The starting design is a nanobody of 124 residues, modelled against a bacterial PIN domain nuclease.

Target sequence: MGEVRYLLDTHTFLWWAFDSPELSKRARSLIADRGNQIFVSSASGWEICTKFRLGRLPDARLLVQDLAGWIQKAGLSELKIGLEHAQRAGLFEQPHRDPFDRMIAAQSLVEGMPVIGKDEALAAFGVRLVW

Starting nanobody: QVQLQESGGGLVQAGGSLRLSCAASGRTFSINIMGWFRQAPGKEREFVAAVRRSDGTTYYADSVKGRFTISRDNAKNTVFLQMNSLKPEDTAVYYCAGSRLVFLPSYEELYAYWGKGTQVTVSS

The predicted pose of the binder on its target:
Amino acid sequence: MGEVRYLLDTHTFLWWAFDSPELSKRARSLIADRGNQIFVSSASGWEICTKFRLGRLPDARLLVQDLAGWIQKAGLSELKIGLEHAQRAGLFEQPHRDPFDRMIAAQSLVEGMPVIGKDEALAAFGVRLVW
Amino acid sequence: QVQLQESGGGLVQAGGSLRLSCAASGRTFSINIMGWFRQAPGKEREFVAAVRRSDGTTYYADSVKGRFTISRDNAKNTVFLQMNSLKPEDTAVYYCAGSRLVFLPSYEELYAYWGKGTQVTVSS
């Protein structure tokens, strides 16, 4: 049996929630497979709420009103940020400046979870991407 | 702004069939799932069926599987509910609903747009 725990990057979570054509068939299948445990980072929650507040995700109103509740109802798991994640994210030598991506990468490496996402910038941190 | 208009309700004998329609107008580009809920007198509104716009994936409540079929015409932004083998328990006001969010199709709280409803009455 292969990998059963996966971490969503923020765009993958949103594309899944909004039925975007950007979501690959493989990503859709992995998220739908009941044998997999699918995680959403607290960093993604921070990113989504920030973008909504700034007017960049106006369609996410219902989502941000109870993000934890919707994650739970969808059968997804929250991946909380711990100090080890924060240390790893802060210490990356790579010049990537997006703190949300750095945190997703750190959590992926610390927890040993592949990321479902297509952002090749995450691969530069050594993250295993599935798409 | 999106407006949803149901049609096709009425009175039918048990074992009979009805076809409901729901036409969406306005800014329909943002509706990613459409479906039907129903509310019988004295009961909570419950999910019946839904269909995703992108790939036509359908969802059904257990109580209607095998008897009801949801379909869509994306060119006309119209959703249909074919109801066969109707039972008195199917008597309700049927509401068309639409949402941008698709990930929990049976949760009425996700649906932003609602029709006024159409009465379906199944006599024994």
């Amino acid at each position: 049996m292969g990998e059963v725990r996966y971490l969503l990057d923020t765009h993958t979570f949103l594309w899944w929630a909004f039925d975007s054509p950007e979501l690959s068939k493989r990503a859709r299948s992995l998220i739908a497979d009941r044998g997999n445990q699918i995680f959403v980072s607290s960093a993604s929650g921070w990113e989504i709420c920030t973008k909504f507040r700034l007017g960049r995700l106006p369609d996410a109103r219902l989502l941000v009103q109870d993000l934890a509740g919707w994650i739970q109802k969808a059968g997804l798991s929250e991946l909380k940020i711990g100090l080890e994640h924060a240390q790893r994210a802060g210490l990356f030598e790579q010049p990537h400046r997006d703190p949300f991506d750095r945190m997703i990468a750190a959590q992926s490496l610390v927890e040993g979870m592949p990321v479902i996402g297509k952002d090749e910038a995450l691969a530069a941190f050594g993250v295993r991407l599935v798409w | 702004q999106v407006q949803l208009q149901e049609s096709g309700g009425g009175l039918v004998q048990a074992g009979g069939s009805l076809r409901l329609s729901c036409a969406a107008s306005g800014r329909t580009f943002s509706i990613n799932i459409m479906g039907w809920f129903r509310q019988a007198p004295g009961k909570e509104r419950e999910f019946v069926a839904a269909v995703r716009r992108s790939d036509g994936t359908t969802y059904y409540a257990d109580s209607v599987k095998g008897r009801f079929t949801i379909s869509r015409d994306n060119a006309k932004n119209t959703v249909f509910l074919q109801m066969n083998s109707l039972k008195p328990e199917d008597t309700a006001v049927y509401y068309c609903a639409g949402s941008r969010l698709v990930f929990l199709p049976s949760y009425e709280e996700l649906y932003a747009y609602w029709g006024k409803g159409t009465q379906v009455t199944v006599s024994s």

Residues are numbered sequentially along each chain, not by an antibody scheme. The binder's CDR3 loop makes most of the contacts, lying across two helical parts of the target, one around Ala17 and Phe18 and the other around Trp70 and Lys73. CDR1 reaches the backbone of target Phe18, and CDR2 meets target Asp19 in the adjoining loop. All structures and binding effects described here are predicted by computer, not measured at the bench.

## Design 1: L104I

Leu104, in CDR3, rests against target Trp70, Lys73 and Ala74. With isoleucine in its place, the design underperforms the start in silico and has no reliable pose. Isoleucine branches closer to the backbone, which may spoil the fit despite its equal size.

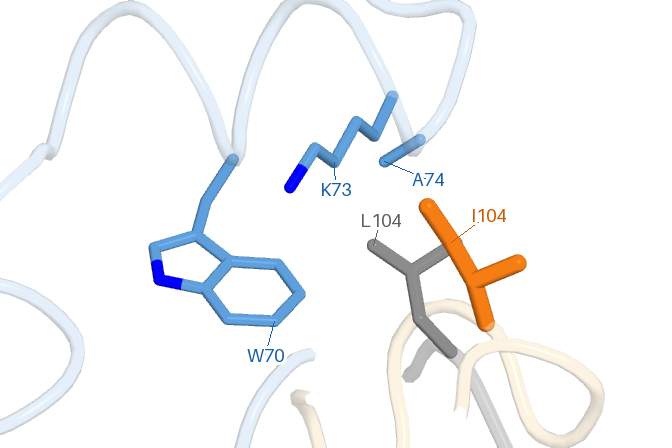
L104I beside target Trp70, Lys73 and Ala74, with the old side chain gray, the new one orange and target residues blue. In every panel, a dashed line is a polar contact in that particular model; the description keeps to bonds found in a majority of the models.

## Design 2: A112E

Ala112, late in CDR3, has no consistent contact with the target. Glutamate here gives a better predicted binder, and the edit is kept. The new side chain only grazes target Leu62, though its negative charge may suit the neighbouring target Arg61.

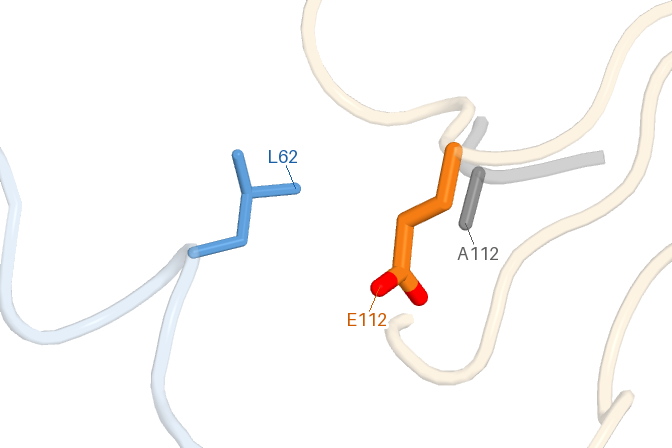
A112E with target Leu62.

## Design 3: R100N and F103G

In CDR3, Arg100 lies against target Phe18 and forms a salt bridge with Asp59, while Phe103 nestles among target Trp16, Ala17, Leu63, Trp70 and Ala74. Changed to asparagine and glycine, they give a design expected to be a weaker binder than the best design so far. No dependable pose emerges. Losing the aromatic ring is a plausible cause, but the two edits cannot be separated here.

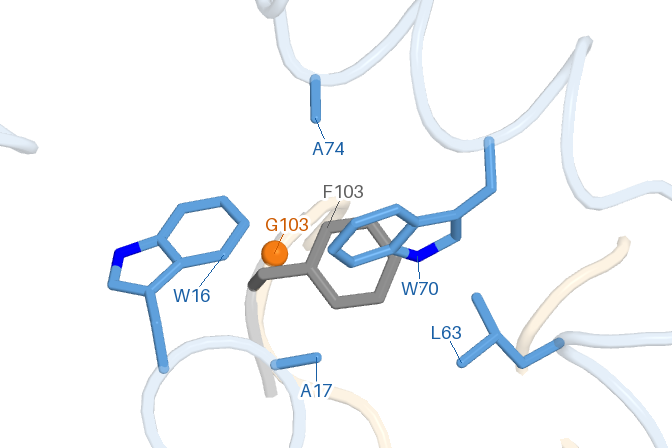
F103G with target Trp16, Ala17, Leu63, Trp70 and Ala74.

## Design 4: L104W

Tryptophan replaces the binder's Leu104, which touches target Trp70, Lys73 and Ala74. The result is a poorer predicted binder. Its placement is uncertain, and the double ring may simply be too bulky for this spot.

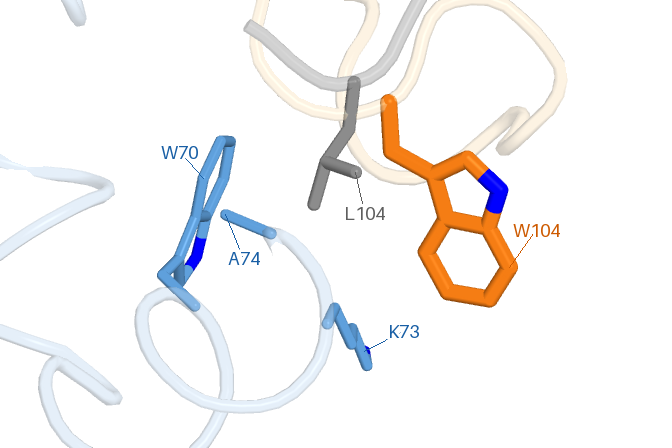
L104W with target Trp70, Lys73 and Ala74.

## Design 5: R100S

The binder's Arg100, which contacts target Phe18 and pairs with Asp59, becomes serine. This design outperforms the best design so far in silico and takes its place. Ser100 still touches Phe18 and trades the salt bridge for a hydrogen bond to the Asp59 backbone. A short polar group may fit here more easily than a long, flexible charged one.

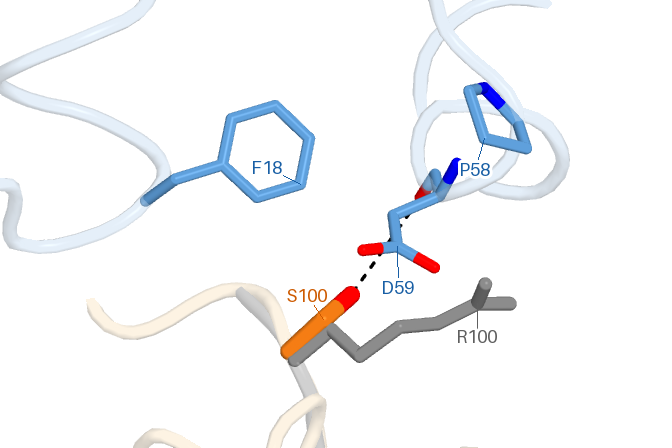
R100S with target Phe18, Pro58 and Asp59.

## Design 6: N32W and E112R

Asn32, in CDR1, hydrogen-bonds to the backbone of target Phe18, and the binder's Glu112 brushes target Asp59 and Leu62. With tryptophan and arginine at these positions, the design is expected to be a much weaker binder. Trp32 only skims target Phe18 and Asp19, Arg112 finds no lasting partner, and the binder's Ser100 loses its hydrogen bond. Either edit could be responsible.

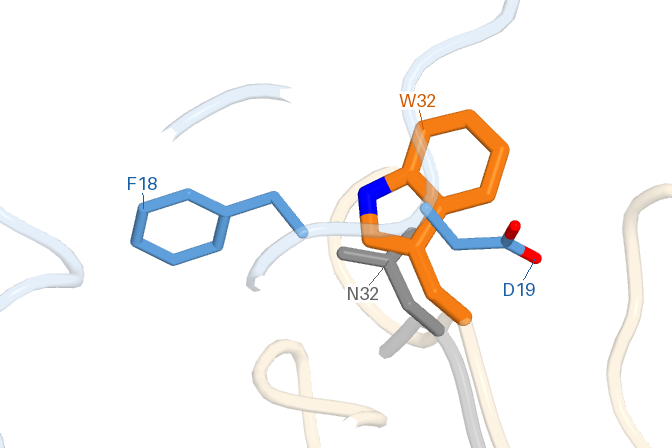
N32W with target Phe18 and Asp19.

## Design 7: L101I

Leu101, in CDR3, sits on target Ala17, Phe18 and Leu63. Swapping it for isoleucine makes a poorer predicted binder. Ile101 gains target Leu62 but loses Ala17, suggesting that the shape of the side chain matters as well as its hydrophobicity.

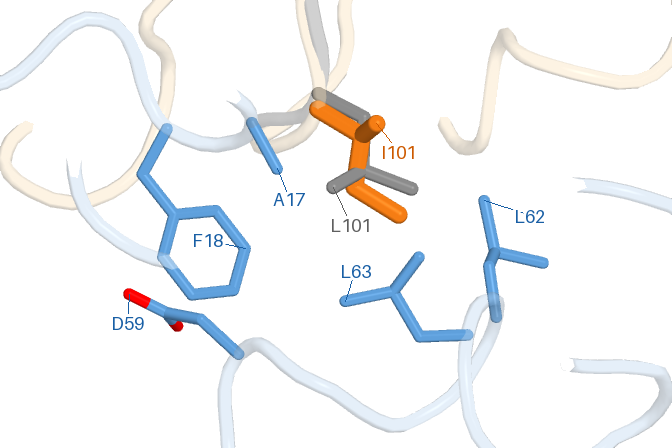
L101I with target Ala17, Phe18, Asp59, Leu62 and Leu63.

## Design 8: F29S and Y107D

Phe29, in CDR1, makes no regular target contact, while Tyr107, in CDR3, leans on target Lys73. They become serine and aspartate. The design is expected to be a stronger binder, and both edits carry forward. Ser29 remains out of contact, but Asp107 and the binder's Glu109 now both form salt bridges with Lys73. This charge pairing is the likelier explanation, though neither edit is tested alone.

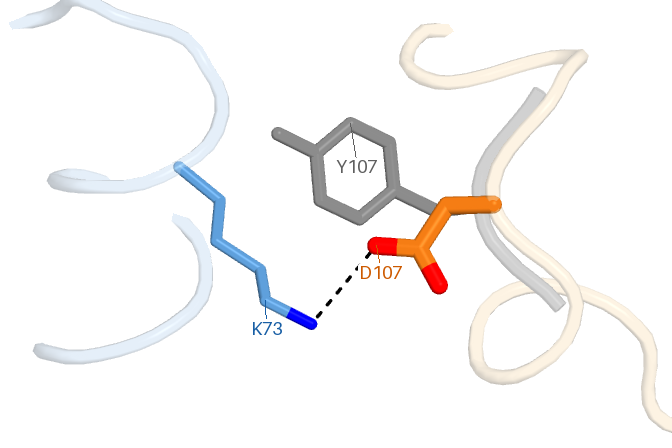
Y107D with target Lys73.

## Design 9: I33L

Ile33, in CDR1, has no stable contact with the target and is changed to leucine. In silico, this design outperforms the best design so far and succeeds it. Leu33 does not engage the target either, so the contacts leave the gain unexplained.

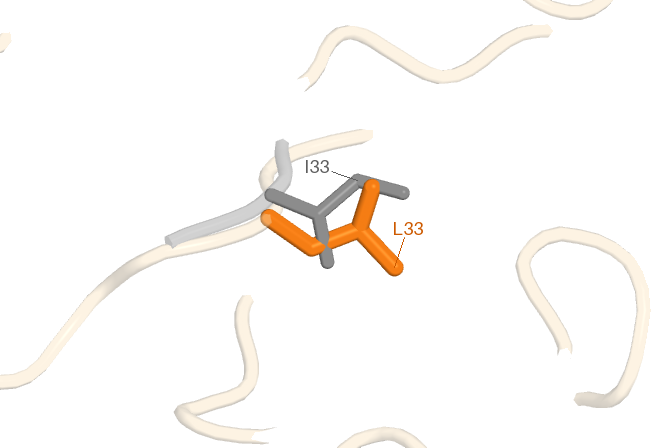
I33L, with no target residue close enough to be drawn.

## Design 10: R52N

Arg52, in CDR2, lies against target Asp19 and forms a salt bridge with it, but is also near the like-charged target Arg28. Asparagine here yields a far poorer predicted binder. Asn52 hydrogen-bonds to Asp19, and the binder's Val102 gains contact with target Phe18. The lost salt bridge is apparently worth more than these contacts and any relief from repulsion.

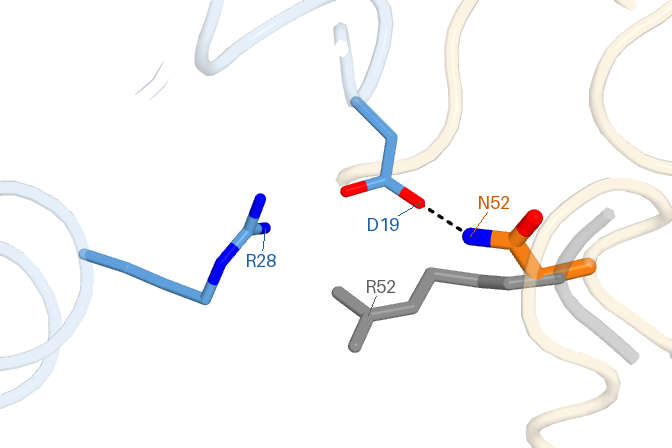
R52N with target Asp19 and Arg28.

## Design 11: S30R

Ser30, in CDR1, just reaches target Asp59. With arginine there, the design performs about the same in silico, and the edit is not kept. Arg30 forms a salt bridge with Asp59 while the binder's Arg27 loses its own, so one pairing seems merely to replace another.

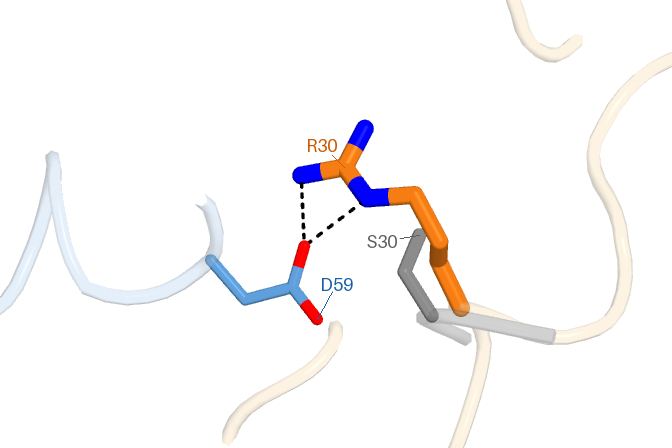
S30R with target Asp59.

## Design 12: L104V

The binder's Leu104, now resting on target Trp70 and Lys73, is shortened to valine. The design underperforms the best design so far in silico. Val104 touches the same two residues, and the binder's Glu109 gains contact with Trp70. Valine, which branches early like isoleucine, probably fills the space less well.

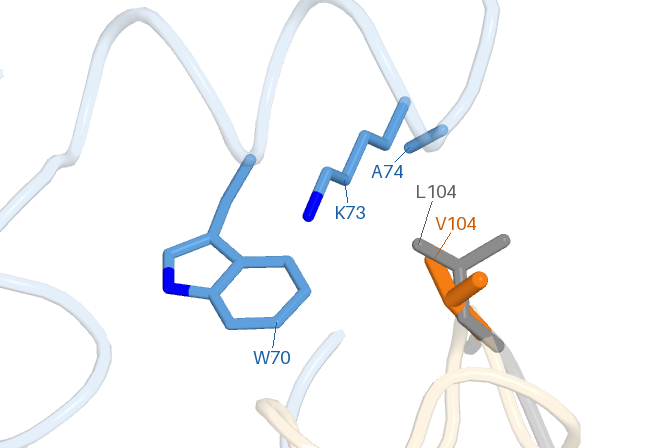
L104V with target Trp70, Lys73 and Ala74.

## Design 13: V102G

Val102, in CDR3, makes a backbone-to-backbone hydrogen bond with target Ala17 and presses against Asp19. The glycine variant is expected to be a far weaker binder. The hydrogen bond survives, but the packing on Asp19 goes, and the binder's Leu101 loses target Ala17 and Leu63. Glycine's flexibility may loosen this whole stretch of the loop.

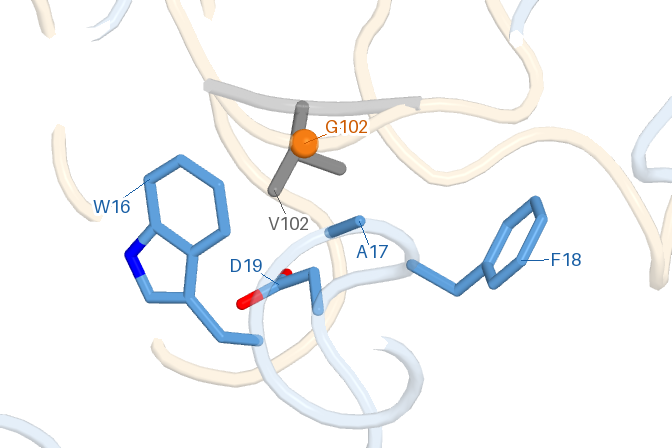
V102G with target Trp16, Ala17, Phe18 and Asp19.

## Design 14: L104W

Tryptophan again replaces the binder's Leu104 against target Trp70 and Lys73, this time with the intervening kept edits in place. The design underperforms by a wide margin in silico. Trp104 touches Lys73 and hydrogen-bonds to its backbone but has no contact with Trp70, and the binder's Leu101 loses target Leu63. The large ring seems unable to sit where leucine does.

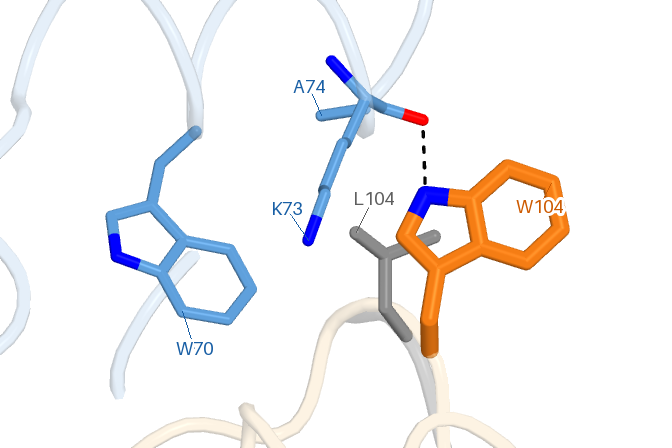
L104W with target Trp70, Lys73 and Ala74.

## Design 15: F103D

The binder's Phe103, surrounded by target Trp16, Ala17, Trp70 and Ala74, becomes aspartate. This is a much poorer predicted binder, and it settles into no trustworthy pose. A charge would be costly to bury among these nonpolar side chains.

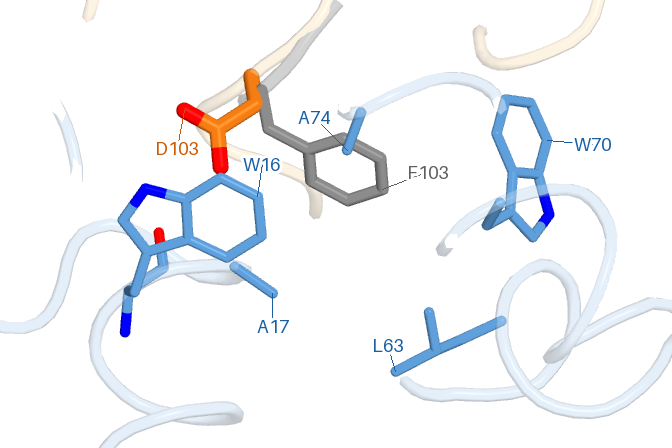
F103D laid onto the earlier design's pose, with target Trp16, Ala17, Leu63, Trp70 and Ala74.

## Design 16: F103L

Leucine takes the place of the binder's Phe103 among target Trp16, Ala17, Trp70 and Ala74. The design is expected to be a much weaker binder. Leu103 keeps three of these neighbours but misses Ala74. Hydrophobicity alone seems insufficient without the reach and flat face of the ring.

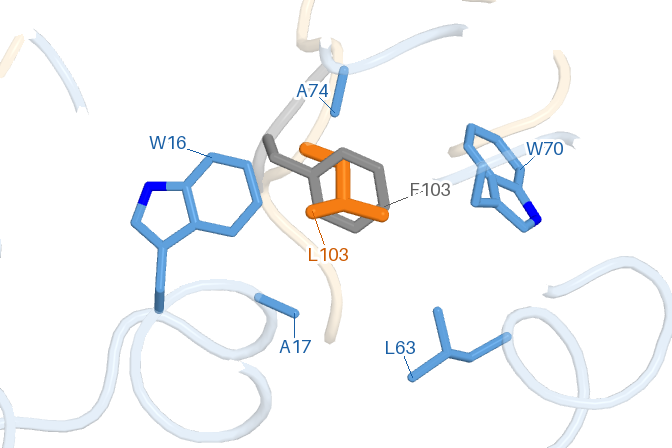
F103L with target Trp16, Ala17, Leu63, Trp70 and Ala74.

## Design 17: L101F

The binder's Leu101, on target Ala17, Phe18 and Leu63, is enlarged to phenylalanine. In silico, the design underperforms heavily. Phe101 keeps those contacts and adds target Ala60 and Leu62, but the binder's Ser100 loses its hydrogen bond to the backbone of target Asp59. The extra bulk may push its neighbour out of position.

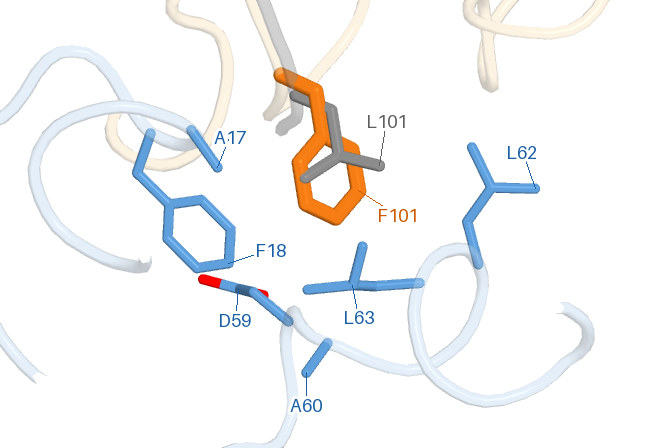
L101F with target Ala17, Phe18, Asp59, Ala60, Leu62 and Leu63.

## Design 18: F103Y

Tyrosine adds a hydroxyl to the binder's Phe103, whose ring contacts target Trp16, Ala17, Trp70 and Ala74. The outcome is a far poorer predicted binder. Tyr103 touches the same residues, so the contacts do not explain the drop. The hydroxyl may be crowded or buried without a partner.

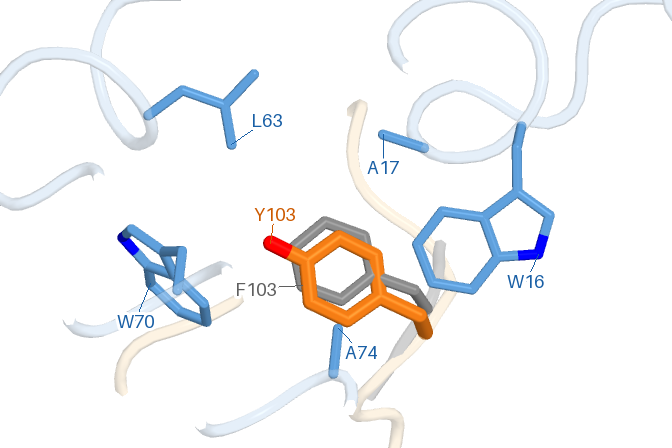
F103Y with target Trp16, Ala17, Leu63, Trp70 and Ala74.

## What this target wants

The best design overall is design 9, carrying F29S, I33L, R100S, Y107D and A112E. It is expected to be a much stronger binder than the start, and its interface is modelled with confidence.

Final nanobody: QVQLQESGGGLVQAGGSLRLSCAASGRTSSINLMGWFRQAPGKEREFVAAVRRSDGTTYYADSVKGRFTISRDNAKNTVFLQMNSLKPEDTAVYYCAGSSLVFLPSDEELYEYWGKGTQVTVSS

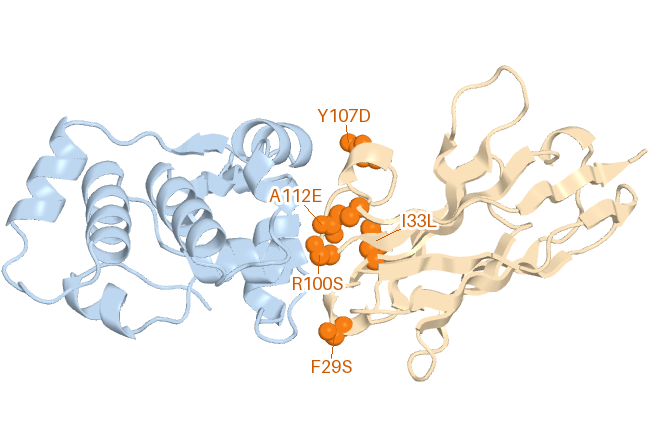
The whole final complex, with the target pale blue, the binder pale orange and side chains that differ from the start as orange spheres.

The predictions favor a closely fitted hydrophobic stretch in CDR3: Leu101 on target Ala17, Phe18 and Leu63, Val102 along target Ala17 and Asp19, Phe103 between target Trp16 and Trp70, and Leu104 on target Trp70 and Lys73. Every replacement tried in this stretch lowers predicted binding, even the conservative ones.

Around it, they favor complementary charges. Binder Arg52 pairs with target Asp19, binder Asp107 and Glu109 with target Lys73, and binder Glu112, in the final model, with target Arg61. Small polar residues reach the target's backbone, Ser100 at Asp59 and Asn32 at Phe18, though position 32 is never tested alone. Leucine is preferred at binder position 33 for reasons the contacts do not show.

The changes to avoid, by these predictions, are added bulk or early branching at binder positions 101 and 104, glycine at 102, a smaller or more polar side chain at 103, and loss of the positive charge at 52. A second arginine near target Asp59 brings no predicted benefit.